The binder, a nanobody, covered a largely helical surface of an anti-sigma factor antagonist from Alphaproteobacteria. Nonpolar side chains made up much of this surface, with polar and positively charged groups alongside them.

Target sequence: MELHESTQDGVTIIAPKGNINRATSPELQARLGPMVEEGRSVVVDLSEAATVSSAGLRVMFIIAKAAGENSKFVLASPNEMVADILNVTGFASLITVKDDVESAISYVNSQ

Starting nanobody: QVQLVESGGGLVQPGRSLRLSCAASGYIVADYFMAWYRQAPGKQRELVASIWLYDTTVYADSVKGRFTISRDNGKNTVYLQMNSLKPEDTAVYYCNVILDTYWGQGTQVTVSS

Predicted structure:
């Protein structure tokens, strides 16, 4: 799975490209898990994420729980399909979701 | 064959309680995110409650403090305990695996004087 990493205003941004599913989510967990466990706050830029399956939601939920109170784990820029998935599943009530990366960075830095 | 069978609905007076059950076959409920949805006549289906890993739960604002989602992994069953029922809770209630496209028949809940 293609994962682009960048830093903006001191915040790590990870941008997955393509489908977040059973085949691809293990790499997402392997990249992000250590970051949040080390106390780093992470924004996941979903602008190039085509879809998210239940296996993808499971991995993101696990990462969010590992972040706990020690770091921020925030989702940003979901497309309409992914945003609908996050809302109809109730996932958006569990994990902070922002409309764009700039809003997500502001949220992370306001804590 | 994968099936979700909802039961426990009925006609009740405001302020009363009902417990809905969702018996699953072909799924292991412990391995999935499960949810209850409801659909009133002329309205879109809406999320009522969901249960995630580590028994993390999400509730619609309209039911918080009144409804409780739970599961019994030994019986492969998901429950919705509905207390302090209001006429606004009248709907067909559906159980589903999150992101599944197949729906059961649902169970009717009618709250009326």

Residues were numbered sequentially along each chain, without an antibody numbering scheme. All structures and changes in binding were computational predictions, and none was confirmed by experiment.

In the starting model, the binder's CDR2 residues W52, L53, Y54, T56 and V58 lay across the target's F61 and its neighbours, while F33 in CDR1 and I98 and L99 in CDR3 extended the covered area. The binder's D31, Y37 and S50 formed hydrogen bonds with the target's R58, V88 and T89, respectively. Each trial was compared with its parent, the best design up to that point.

## Trial 1: Y54A

In the Y54A variant, the predicted interaction with the target was preserved. The CDR2 tyrosine had rested against the target's F61 and K65, whereas alanine made no lasting contact. The ring therefore appeared to contribute little. With no gain, the parent was retained.

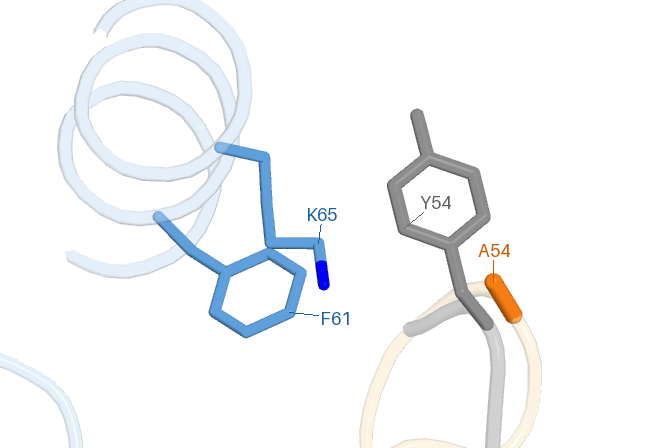
Y54A beside the target's F61 and K65, with the old side chain in gray, the new one in orange and target residues in blue. Dashes in these pictures mark polar contacts in a single prediction; the description keeps to bonds found in a majority of the models.

## Trial 2: F33K/S50Y/L99A

The binder carrying F33K/S50Y/L99A underperformed the parent in predicted binding and could not be placed reliably on the target. In the parent, F33 had contacted the target's L57 and R58, S50 had bonded to the T89 backbone, and L99 had lain against S53, S54, L57, I85 and T89. A positive charge near R58, a bulky ring replacing serine, or lost hydrophobic surface could each have been responsible.

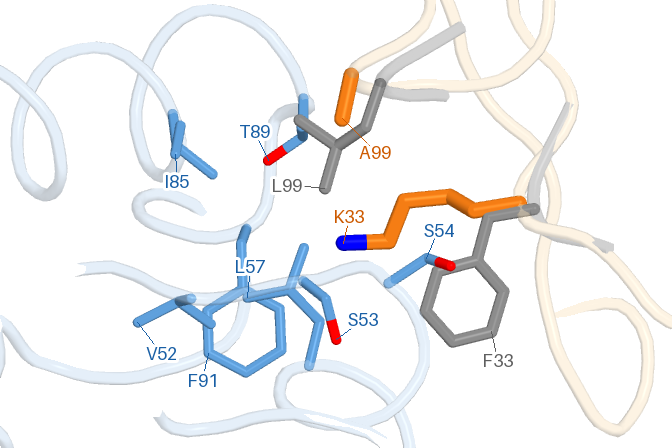
L99A and F33K, overlaid on the parent's pose, with target residues including L57, I85 and T89.

## Trial 3: S50R

The S50R mutant was classified as reducing predicted affinity, and its binding mode was uncertain. The short CDR2 serine had hydrogen-bonded to the backbone of the target's T89. So close an approach probably left too little room for arginine.

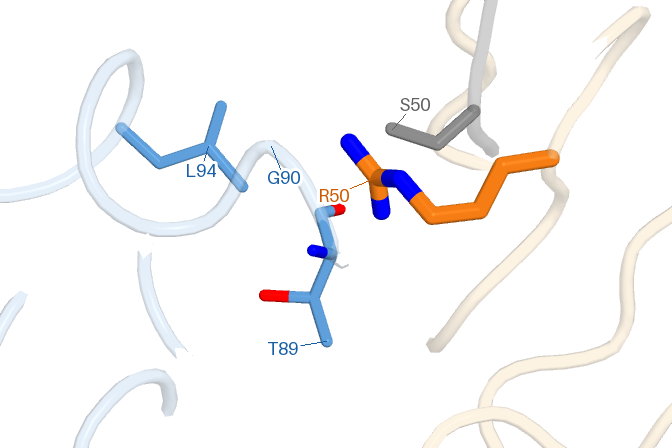
S50R near the target's T89, G90 and L94.

## Trial 4: T56E

T56E gave a binder expected to be about as tight as the parent. Glutamate kept this CDR2 position's contact with the target's F61 and added a salt bridge to K65, and the binder's F33 also reached F61. Exposed ion pairs often barely repay the cost of displacing water, which may explain the lack of benefit. The mutation was not kept.

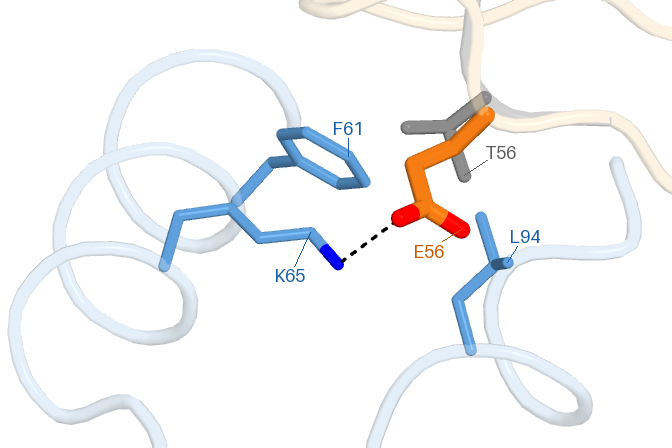
T56E with the target's F61, K65 and L94.

## Trial 5: I28T/Y32W/W52F

For I28T/Y32W/W52F, predicted binding was improved relative to the parent. In CDR1, position 28 made no persistent contact before or after, while W32 grazed the target's R22 and S54, where tyrosine had held no steady contact. In CDR2, F52 retained the tryptophan's contacts with the target's F61, F91 and L94 but gave up L57 and T89. The binder's F33 also gained F61. The smaller ring may have seated better, but no mutation could be credited individually. This variant became the parent.

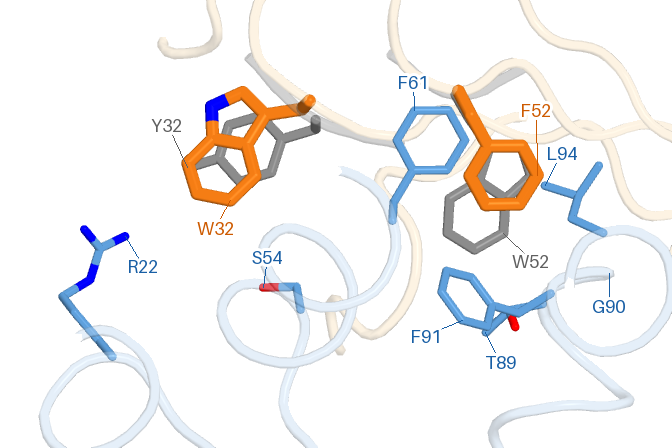
W52F and Y32W with target residues including R22, S54, F61, F91 and L94.

## Trial 6: F52D

With F52D, predicted binding worsened sharply, and no dependable complex emerged. Phenylalanine had sat among the target's F61, F91 and L94. Aspartate would have removed that packing and brought a charge into nonpolar surroundings.

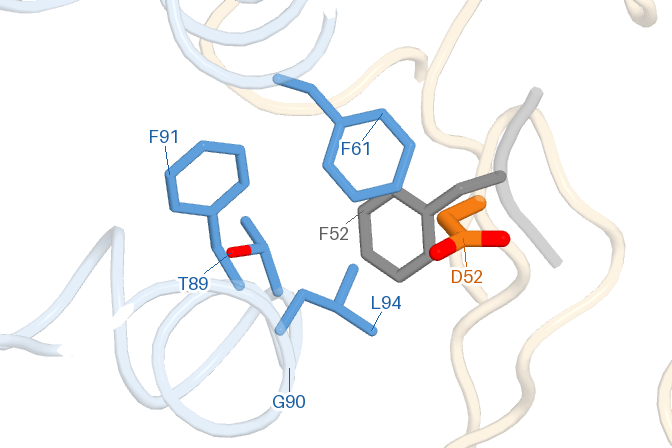
F52D among the target's F61, F91 and L94.

## Trial 7: F52L

In the F52L variant, the modelled interaction was weakened, and the binder's position became uncertain. The penalty was smaller than for aspartate, but hydrophobicity alone seemed insufficient. Leucine probably could not reproduce the broad, flat contact of a ring with the target's F61 and F91.

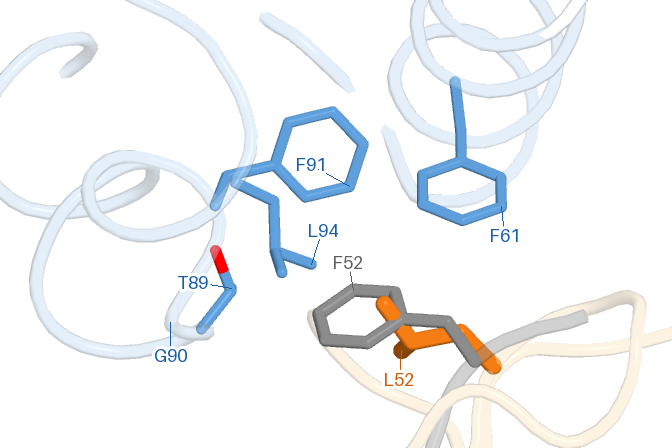
F52L beside the target's F61, F91 and L94.

## Trial 8: S50D

The binder carrying S50D fell far below the parent in predicted binding and lacked a well-defined placement. A protein backbone can accept a hydrogen bond from serine's hydroxyl, but not from a charged aspartate. The link to the target's T89 may thus have been replaced by an unpaired charge.

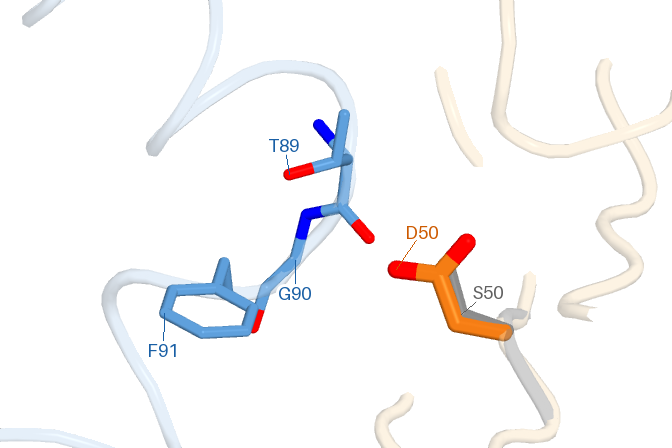
S50D, overlaid on the parent's pose, near the target's T89, G90 and F91.

## Trial 9: S50Q

S50Q was predicted to be strongly affinity-reducing, with no reliable model of the complex. Glutamine is neutral and can donate hydrogen bonds, so charge could not account for every loss at this position. Each replacement tried was larger than serine, suggesting that space beside the target's T89 backbone was limited.

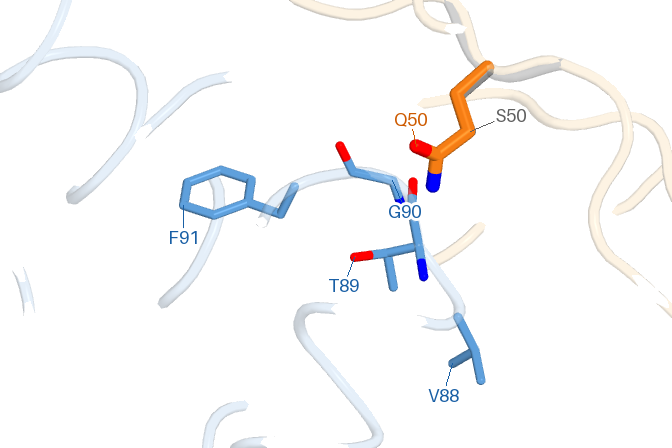
S50Q, overlaid on the parent's pose, beside the target's V88, T89, G90 and F91.

## Trial 10: T56W

T56W produced a binder expected to be looser than the parent, and its orientation was unresolved. In this parent, threonine had contacted the target's F61 and L94 and hydrogen-bonded to K65. Glutamate had been tolerated earlier, so tryptophan's bulk, or its inability to accept that bond, was a plausible cause.

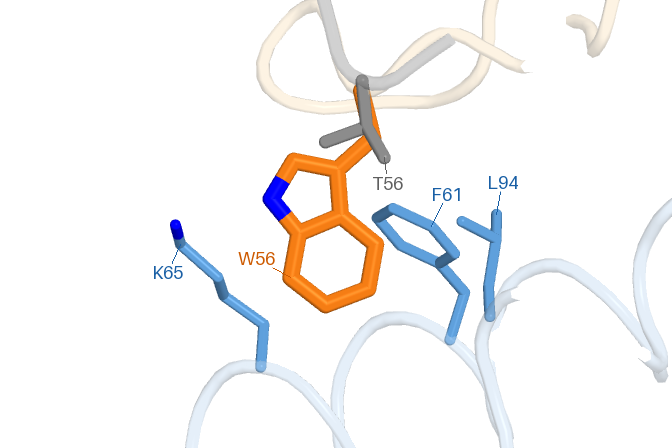
T56W near the target's F61, K65 and L94.

## Trial 11: L53I

For L53I, computed binding was weakened relative to the parent. Both CDR2 side chains contacted the target's R58, F61 and I62, so their partners did not explain the difference. The binder's F33, however, lost its contact with F61. Isoleucine branches closer to the backbone and may have disturbed neighbouring packing.

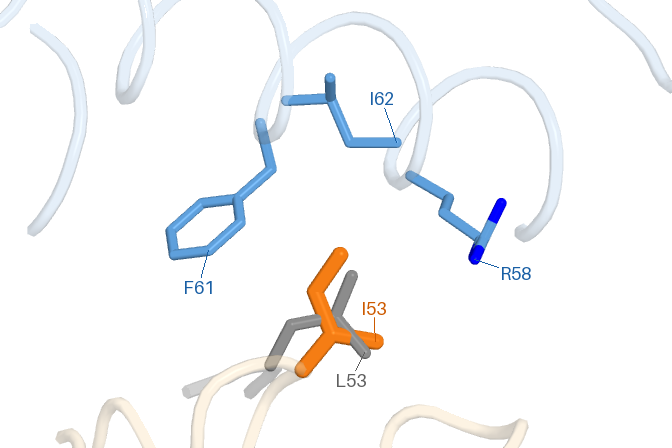
L53I against the target's R58, F61 and I62.

## Trial 12: L53Y/Y54G/L99M

With L53Y/Y54G/L99M, predicted binding worsened, and the complex could not be modelled with confidence. The mutations replaced the leucine beside the target's I62, the ring beside K65, and the leucine spanning L57, I85 and T89. Since alanine had been tolerated at binder position 54, losing that ring was an unlikely sole cause, although glycine could have loosened the loop. The individual effects remained unresolved.

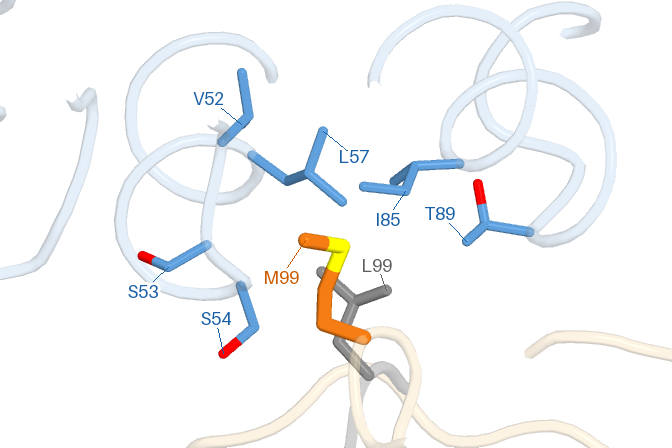
L99M with target residues including L57, I85 and T89.

## Trial 13: F52Y

In the F52Y variant, the predicted interaction was greatly weakened, leaving no trustworthy binding geometry. Tyrosine added only a hydroxyl to the ring held among the target's F61, F91 and L94. That group may have clashed or been buried without a partner. Because the starting design had accommodated tryptophan, overall size was a less likely explanation than polarity or shape at the ring's tip.

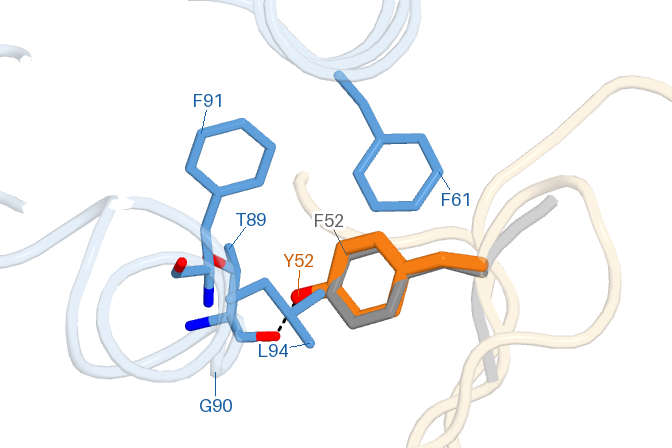
F52Y with the target's F61, G90, F91 and L94.

## Trial 14: F33M

The binder carrying F33M roughly matched the parent in predicted binding. Methionine kept this CDR1 position's contacts with the target's L57 and R58, lost F61 and F91, and gained S54. An aromatic ring thus seemed dispensable here. The parent was retained.

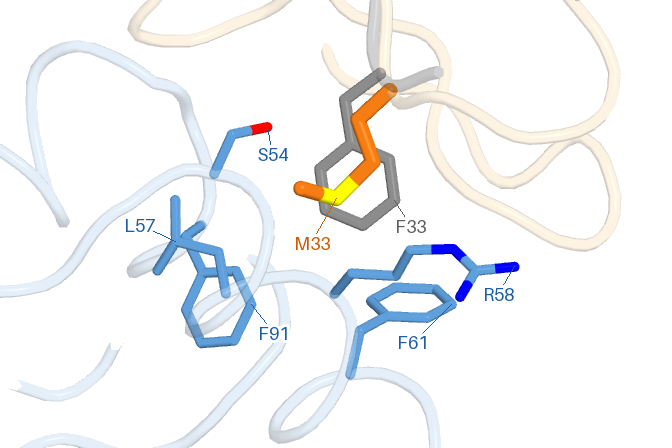
F33M with the target's S54, L57, R58, F61 and F91.

## Trial 15: F52K

F52K was classified as strongly reducing predicted affinity, and no convincing placement was found. Like aspartate, lysine brought a charge to a position surrounded by the target's F61, F91 and L94. Large losses with both signs of charge pointed to the cost of burying either one.

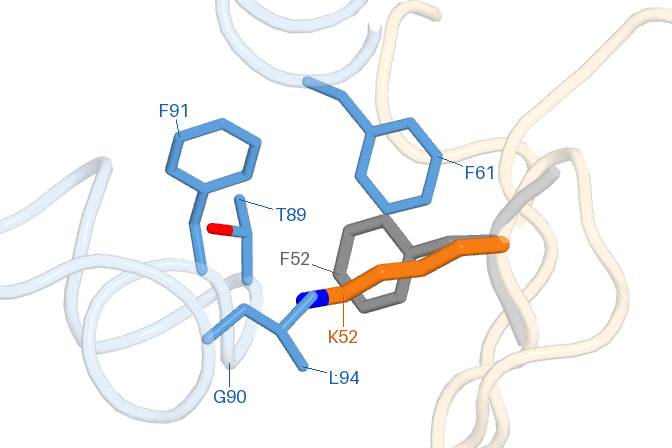
F52K, overlaid on the parent's pose, among the target's F61, F91 and L94.

## Trial 16: I98N

I98N yielded a binder expected to be far tighter than the parent. The CDR3 isoleucine had contacted the target's T89, whereas asparagine only brushed S54. The larger change lay in the binder's CDR1: W32 gained a hydrogen bond to the target's S54 and contacts with L57 and R58, while F33 withdrew from L57, R58 and F61. The benefit was therefore probably indirect, with the polar replacement allowing tryptophan to settle against the helix. This variant became the parent.

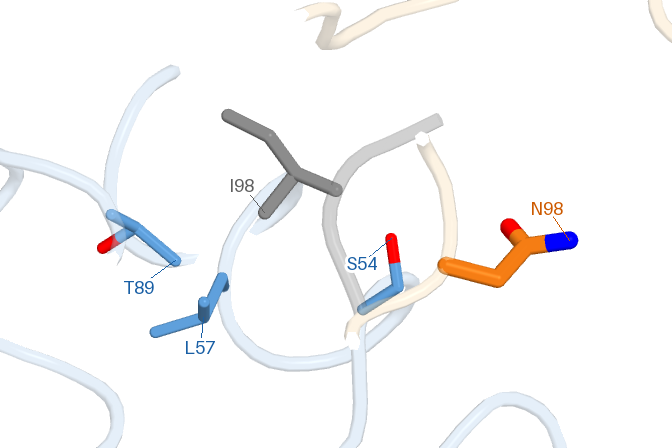
I98N near the target's S54, L57 and T89.

## Trial 17: F33H

For F33H, predicted binding was improved relative to the parent. Phenylalanine had by then contacted only the target's T89, which histidine met only marginally. Elsewhere, the binder's framework L47 gained contact with T89, F52 with G90 and L99 with S54, while V58 lost the target's S93. The smaller, more polar ring may have let its neighbours approach more closely. The mutation was kept.

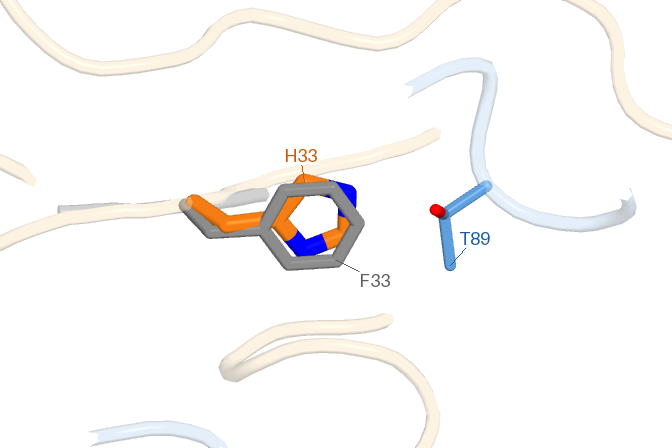
F33H beside the target's T89.

## What the predictions favored

The best design carried I28T/Y32W/F33H/W52F/I98N. Its interface was modelled with confidence, and its predicted binding far exceeded that of the starting nanobody.

Final sequence: QVQLVESGGGLVQPGRSLRLSCAASGYTVADWHMAWYRQAPGKQRELVASIFLYDTTVYADSVKGRFTISRDNGKNTVYLQMNSLKPEDTAVYYCNVNLDTYWGQGTQVTVSS

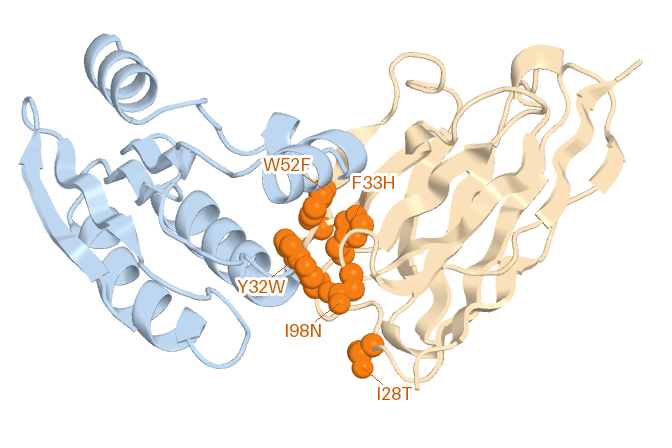
The final complex, with the target in pale blue, the binder in pale orange and side chains differing from the start as orange spheres.

The predictions favored aromatic packing on the target's hydrophobic patch. Phenylalanine at binder position 52 met the target's F61, G90, F91 and L94, and W32 covered L57, R58, F61 and F91 while bonding to S54. Leucine was preferred to isoleucine at binder position 53. L99 stayed against the target's L57, I85 and T89, although it was never mutated alone.

Among polar contacts, the predictions favored the small S50 beside the target's T89 backbone and asparagine at binder position 98, which bonded to the target's S54 in the final model. The hydrogen bonds from the binder's D31 and Y37 persisted but were untested. With W32 engaged, histidine was preferred to phenylalanine at binder position 33.

The region near the target's K65 was more permissive, accepting alanine at binder position 54 or glutamate at 56 without predicted gain. The predictions disfavored tryptophan at 56, larger side chains at 50, and leucine, tyrosine or a charge at 52.